# Design review: a nanobody against a phage tail completion protein

An arginine in a target loop marks this site, offering a positive charge beside a hydrophobic patch of leucine and tyrosine. The target is a tail completion protein from an uncultured Caudovirales phage, possibly one domain of it, and the binder is a nanobody (VHH). All structures and binding effects described here are computed rather than measured.

Target sequence: MAGIFTDAIDTVAASLTALGLKPVTDPRNARPLTVFIELPSFESFGANPTSKVSDVTIVIRVLGAPPGNQDSTDYILGVVDTILGSDIAVINGQPSIATVGSQDLPCYDLTVKLTATL

Starting nanobody: EVQLVESGGGLVQPGGSLTLSCAASGSTSSLGTMAWYRQAPGKKRELVAGILPIGTTYYMDSVKGRFTISRDNAKNSVYLQMNSLRAEDTAVYYCAAEDLYTDEPYPYWGQGTLVTVSS

A model of the two together, with the target as the first chain:
Amino acid sequence: MAGIFTDAIDTVAASLTALGLKPVTDPRNARPLTVFIELPSFESFGANPTSKVSDVTIVIRVLGAPPGNQDSTDYILGVVDTILGSDIAVINGQPSIATVGSQDLPCYDLTVKLTATL
Amino acid sequence: EVQLVESGGGLVQPGGSLTLSCAASGSTSSLGTMAWYRQAPGKKRELVAGILPIGTTYYMDSVKGRFTISRDNAKNSVYLQMNSLRAEDTAVYYCAAEDLYTDEPYPYWGQGTLVTVSS
């Protein structure tokens, strides 16, 4: 029933849950010490009229804690190490800052690639 | 549904130690991050320490090196060892837990245990 984007989000969320990490898909629930799953992007190349294959890319944001906490870097890198050691197909990552409500959280953005066939 | 029960609070002198315990019961297989929050009179509730099911920890700056959070997944319990206590650590300490399968932030909270640090 679900489409390729919902399936991709659900797959990433299930994988994070299996690692004991809290996935968040609703921006209103983004909060410290969770992993925010952004909406997917896609490229629909390589597909032919009889077989449609799409590369789906999802950025996940490992959220640390509010400014003024020096332990957030160690936490974030520990979570990133856990994700990199898993079956989640991370293709790149970089440190960033996430604005959540009125506060900025240190974070680490990981790009995950999934291949879907229609 | 999950119930959290804290214990271990009390009165202690500066430089002293306490161990807080939090036991979870009910449908505990869905628990994610477990955390200790504290709230002093007239202040906002603040995250003190957190621990993931996989053991990764977080501490606020003012307690790092003095407090240690630990977790026993088999007993569904989380502990906060507090050493070198200071007057500013005086607060009601709350155990809280995330649920891995619901969107509600920290749906489970204990009733709190009072820690008073005074000379």

Numbering runs sequentially along each chain and follows no antibody scheme. At the start, the arginine, target Arg31, forms a salt bridge with binder Glu98 in CDR3, the third binding loop. CDR2 lies against target Leu33 and the helix carrying Tyr75. Each candidate is built on and compared with the baseline, meaning the best design so far.

## CDR1 and the surface around target Gly20 and Leu33

With T33V in CDR1, predicted affinity increases. The threonine only grazes target Leu33, whereas valine rests against it. Valine keeps the branched shape but trades a hydroxyl for a methyl group, which probably suits this hydrophobic neighbour better. Although binder Tyr58 loses contact with target Asp71, the candidate becomes the baseline.

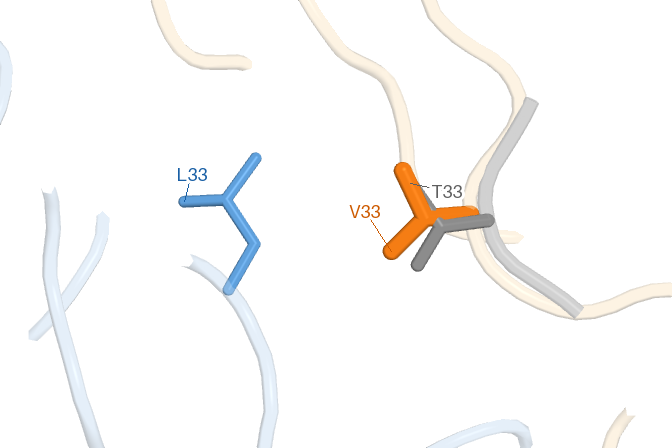
T33V beside target Leu33, with the old side chain in gray, the new one in orange and the target in blue. The close-ups each come from a single predicted structure, whose polar contacts are dashed; some don't hold up in repeat predictions, and the text doesn't count them.

G32T, one position earlier, is predicted to weaken binding greatly. A marginal contact with target Gly20 gives way to an equally marginal one with Lys22. Binder Leu100 withdraws from target Gly20, Leu21 and Lys22, while binder Asp103 gains a backbone hydrogen bond to target Arg31. A branched side chain may fit poorly in the glycine's place, and the replacement is dropped.

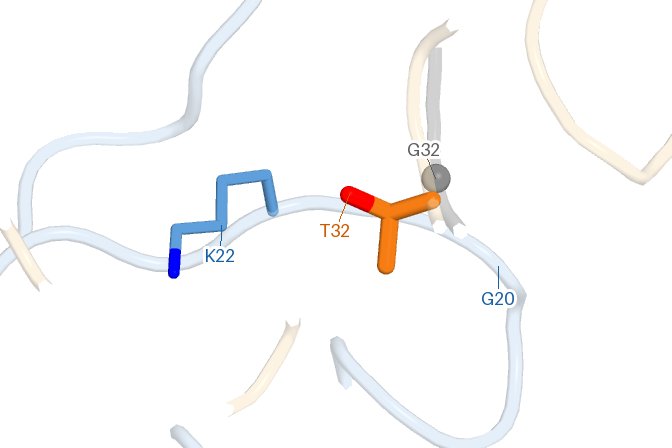
G32T with target Gly20 and Lys22.

G32S leaves predicted affinity about the same. Unlike glycine, serine has a hydroxyl that hydrogen-bonds to the backbone of target Gly20, but binder Leu100 loses contact with target Lys22. The gain and loss may offset each other. The baseline keeps Gly32.

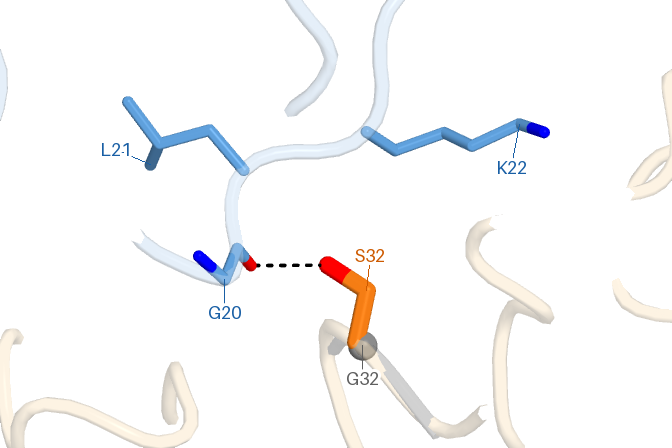
G32S with target Gly20, Leu21 and Lys22.

In CDR3, Y106W makes no appreciable difference to predicted binding. The tyrosine only brushes target Arg31 and Leu33, and the larger tryptophan finds no lasting contact, so there is little interface to gain or lose. Tyr106 stays.

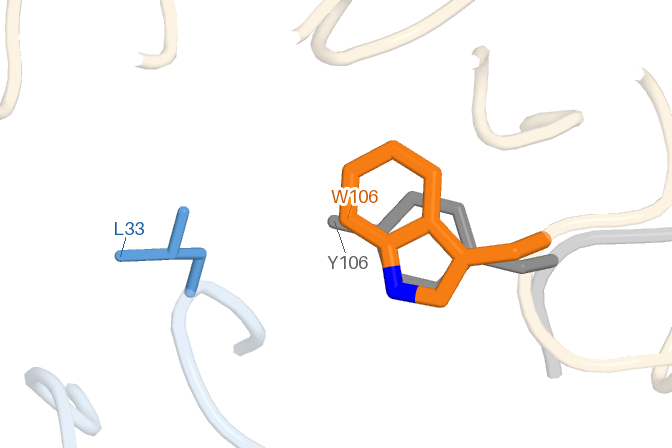
Y106W near target Leu33.

Combining G32S, V33T and T102D decreases predicted affinity. Ser32 again bonds to target Gly20, and Asp102 in CDR3 preserves the threonine's backbone hydrogen bond to target Lys22. Thr33 gives up the close fit with target Leu33, and binder Leu52 and Leu100 lose contact with target Leu21. Undoing the valine is a plausible cause, given its earlier effect alone, though the other replacements may contribute. None is kept.

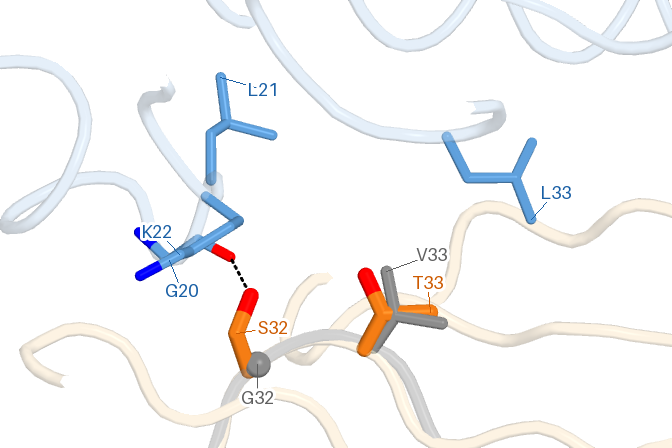
G32S and V33T with target Gly20, Leu21, Lys22 and Leu33.

## CDR3 and the target stretch from Thr17 to Arg31

Predicted affinity decreases sharply with L100Q and P105E together. In the baseline, Leu100 nestles among target Thr17, Gly20, Leu21 and Lys22, and Pro105 lies against target Arg31. The candidate cannot be placed reliably on the target, so its contacts are unknown. Losing either the hydrophobic leucine or the rigid proline could be responsible, and both are retained.

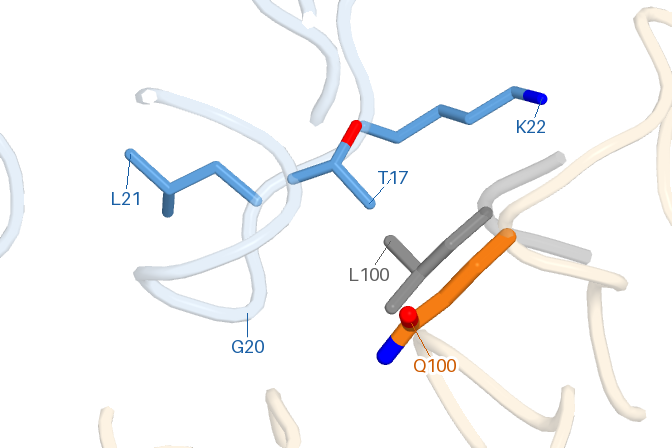
L100Q with target Thr17, Gly20, Leu21 and Lys22.

The pair G50V and L100H is predicted to weaken binding severely, and again no trustworthy binding geometry emerges. Valine adds bulk in CDR2 where glycine just reaches target Leu33, while histidine puts a polar ring in the leucine's place. This candidate and the previous one both remove Leu100, which suggests that it matters, but neither isolates it. The baseline is unchanged.

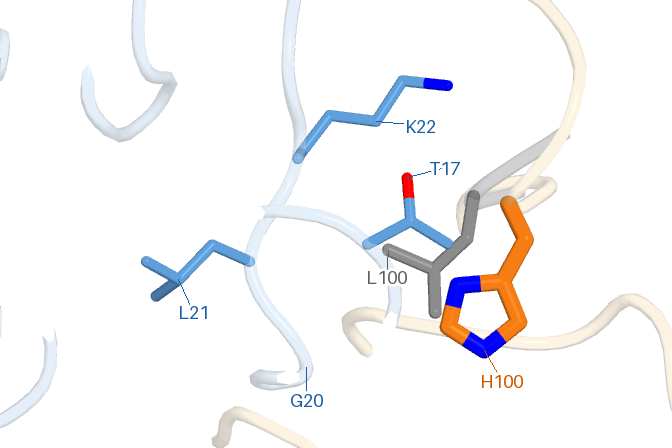
L100H with target Thr17, Gly20, Leu21 and Lys22.

Together, T56V, D103E and E104K are predicted to strengthen binding. Val56 in CDR2 covers target Tyr75 and Gly78, as the threonine does. Asp103 only skims target Lys22, Asn29 and Arg31, but Glu103, one methylene longer, settles against Val24 and Asn29. It hydrogen-bonds to the target backbone at Thr25 and Asp26 and to the side chains of Thr25 and Asn29. Lys104 turns a faint contact with target Arg31 into a backbone hydrogen bond.

The glutamate's reach into this polar loop is an attractive explanation, although its share cannot be separated from the others. All three replacements enter the baseline.

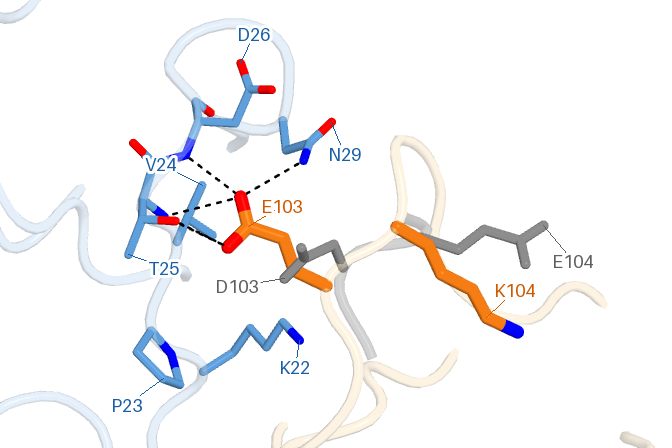
D103E and E104K with target Lys22, Pro23, Val24, Thr25, Asp26 and Asn29.

P107Q brings a large decrease in predicted affinity. The proline ring leans on target Arg31, whereas glutamine holds no stable contact. Binder Leu52 and Leu100 also lose target Leu21 and Lys22, respectively, though binder Glu103 gains a backbone hydrogen bond to Arg31. Proline may both supply a contact surface and hold CDR3 in shape, and it stays.

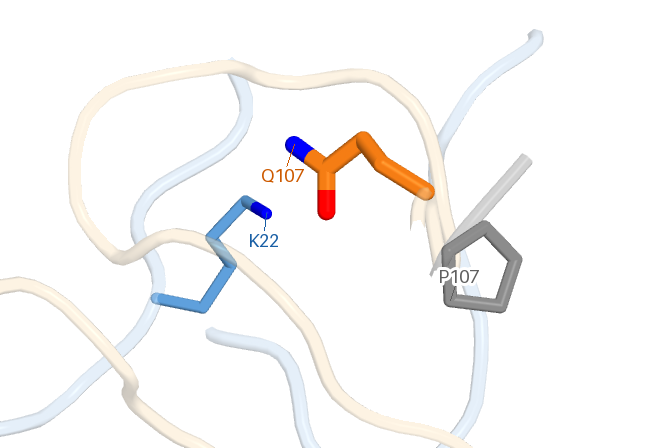
P107Q with target Lys22, the old binder superimposed on the new pose.

## CDR1 and CDR2 beside target Gly20

On the present baseline, G32S is predicted to weaken binding and is not adopted. Serine makes its hydrogen bond to the backbone of target Gly20, which glycine scarcely contacts. Meanwhile, binder Leu100 loses target Leu21 and Lys22, and binder Tyr59 loses a backbone hydrogen bond to target Asp71. The same replacement is neutral on the earlier baseline, so its effect appears to depend on the surrounding sequence.

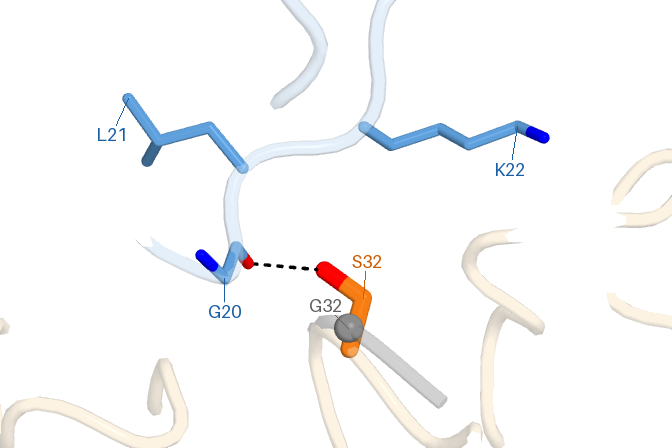
G32S beside target Gly20, Leu21 and Lys22.

Predicted affinity holds roughly steady with P53F in CDR2. Proline sits against target Gly20, while the bulkier phenylalanine only grazes it. Binder Tyr59 loses its contacts with target Asp71, and binder Asp61 comes close to that like charge. These contacts look unfavourable and do not explain the neutral result. Pro53 remains.

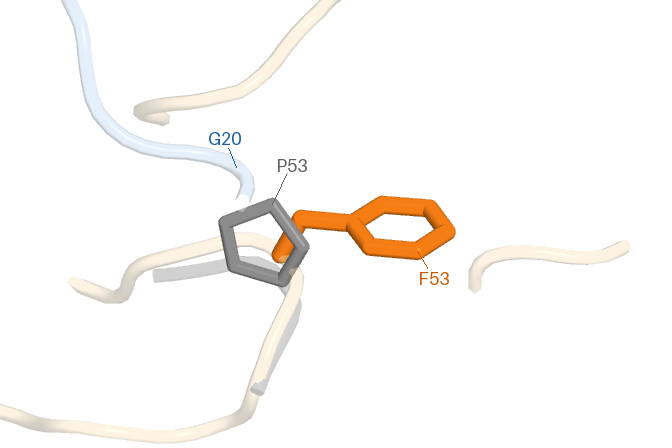
P53F near target Gly20.

## The target's Asp71–Tyr75 helix and Arg31 loop

A candidate carrying Y58W, Y101D and K104E shows decreased predicted affinity. Trp58 keeps the tyrosine's contacts with target Leu33, Ala65, Ser72 and Tyr75, adding a hydrogen bond to Ser72 but losing Asp71. Asp101 gives up the aromatic contact with target Thr17, and Glu104 lacks the backbone hydrogen bond to target Arg31. The CDR3 losses may outweigh any benefit at position 58, but the effects are not separable. None is carried forward.

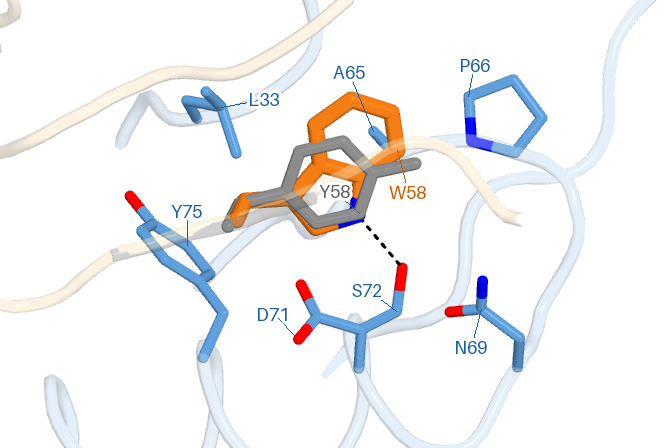
Y58W among target Leu33, Ala65, Pro66, Asn69, Asp71, Ser72 and Tyr75.

Y106F is predicted to weaken binding greatly. Only a hydroxyl is removed, and a slight contact with target Arg31 disappears. The interface contacts do not account for so large an effect, especially since tryptophan is tolerated on an earlier baseline. The tyrosine is kept.

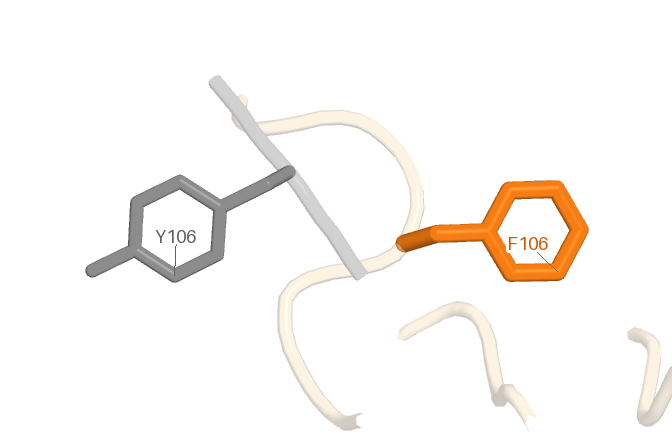
Y106F with the old binder superimposed on the new pose and no target residue near enough to draw.

When Y59R is paired with P107E, predicted affinity decreases. Arg59 in CDR2 forms a salt bridge with target Asp71 in place of the tyrosine's close contact and backbone hydrogen bond. Glu107 loses the proline's contact with target Arg31, despite its complementary charge. Binder Glu98 gains a salt bridge with target Lys22, yet the added charge pairs apparently fail to cover the losses. The baseline stands.

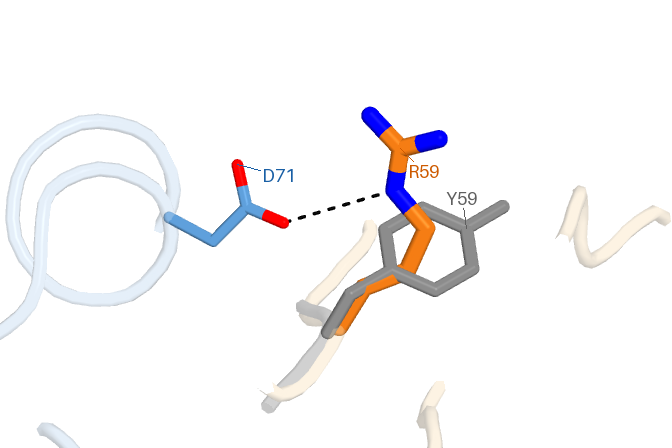
Y59R beside target Asp71.

P107T alone decreases predicted affinity. Threonine hydrogen-bonds to target Arg31 instead of lying against it, and binder Tyr59 loses its hold on target Asp71. Every candidate lacking Pro107 fares worse, which suggests that a polar contact cannot stand in for the ring's shape and rigidity. The replacement is discarded.

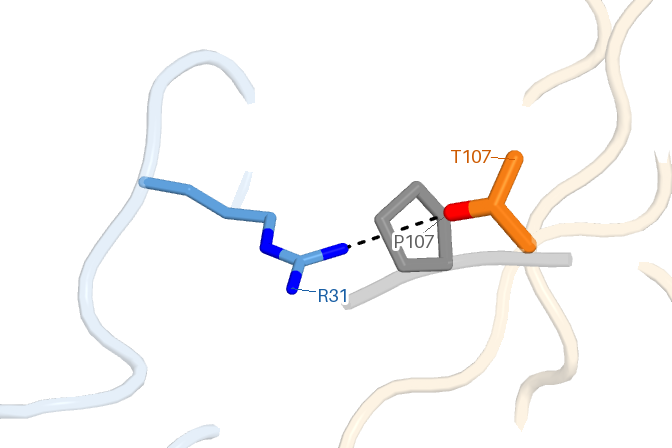
P107T beside target Arg31.

## The binder loops around target Gly20 to Lys22

The combination of L52F, Y101I and Y106S is predicted to weaken binding. Phe52 in CDR2 adds target Leu33 to the leucine's contacts with Leu21 and Tyr75, but binder Val56 loses target Gly78. Ile101 only brushes target Thr17, where tyrosine fits closely, and Ser106 remains at the fringe of target Arg31. Both candidates that remove Tyr101 lose ground, although neither tests it alone. This set is not kept.

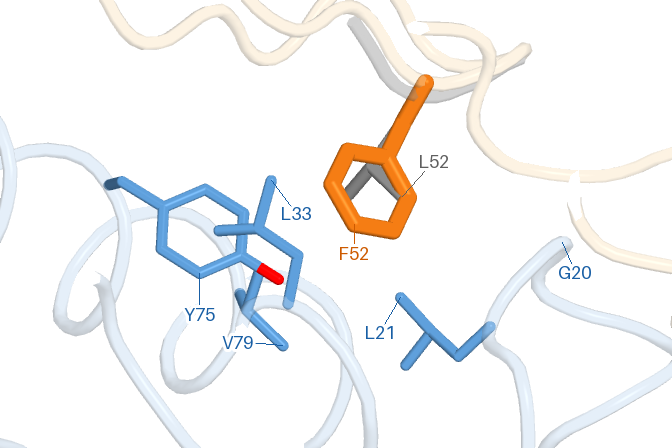
L52F with target Gly20, Leu21, Leu33, Tyr75 and Val79.

With G32S and Y106K together, predicted affinity increases, and both join the baseline. Where glycine hardly meets the target, Ser32 now hydrogen-bonds to the backbones of target Gly20 and Lys22 and rests against Lys22. Lys106, like the tyrosine, only skims target Arg31, but binder Pro105 gains a backbone hydrogen bond to that arginine. Binder Leu100 again loses target Leu21 and Lys22, so that loss alone cannot explain the earlier setbacks at position 32.

Because G32S by itself is unfavourable on the same baseline, Lys106 makes the difference here, perhaps by altering how CDR3 sits. Whether it helps without Ser32 is untested.

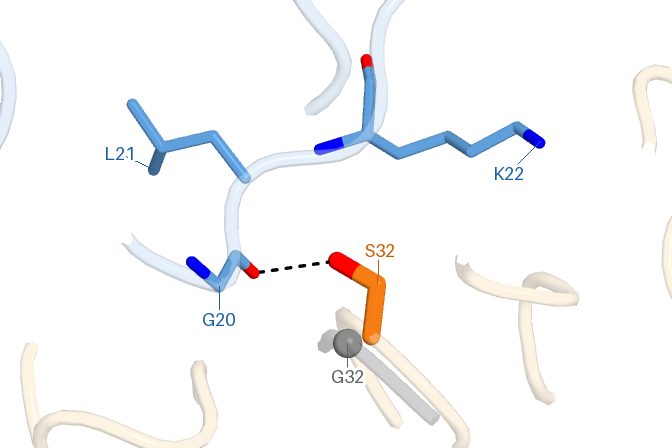
G32S alongside target Gly20, Leu21 and Lys22.

## The whole interface

The best design overall carries G32S, T33V, T56V, D103E, E104K and Y106K. Its predicted affinity is far higher than that of the starting nanobody, and its interface is modelled with confidence.

Final sequence: EVQLVESGGGLVQPGGSLTLSCAASGSTSSLSVMAWYRQAPGKKRELVAGILPIGVTYYMDSVKGRFTISRDNAKNSVYLQMNSLRAEDTAVYYCAAEDLYTEKPKPYWGQGTLVTVSS

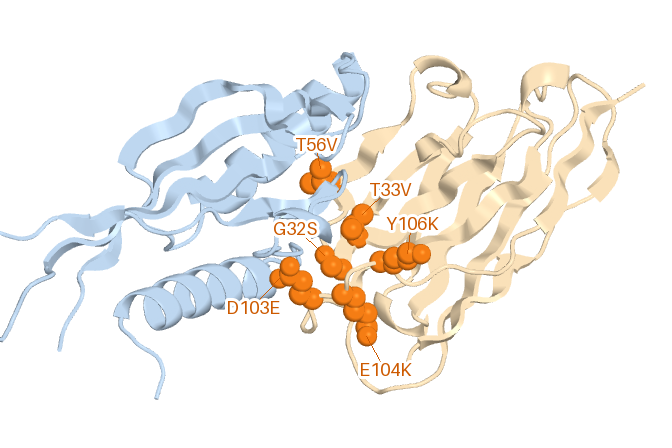
The final complex, with the target in pale blue, the binder in pale orange and side chains that differ from the start as orange spheres.

The predictions favor hydrophobic cover over target Leu33 and Tyr75, supplied by binder Val33, Leu47, Leu52, Val56 and Tyr58. Valine over threonine at position 33 is the only gain there shown in isolation. At the edge of this patch, binder Tyr59 and Lys64 engage target Asp71.

Along the target loop from Gly20 to Arg31, they favor hydrogen bonds, many involving backbone atoms. Position 103 suits a glutamate long enough to reach target Thr25, Asp26 and Asn29, in company with Val56 and Lys104. Position 32 suits a small serine when Lys106 accompanies it. Target Arg31 is held by binder Glu98, backbone hydrogen bonds from positions 104 and 105, and the ring of Pro107. Binder Leu100 and Tyr101 appear worth keeping as large hydrophobic side chains against target Thr17, though that evidence comes from combined replacements.

The predictions argue against threonine at binder position 32, phenylalanine at 106, polar substitutes for Pro107 and, less certainly, polar residues at 100. An added hydrogen bond or salt bridge does not by itself assure higher predicted affinity, so each replacement is best judged in the sequence that will carry it.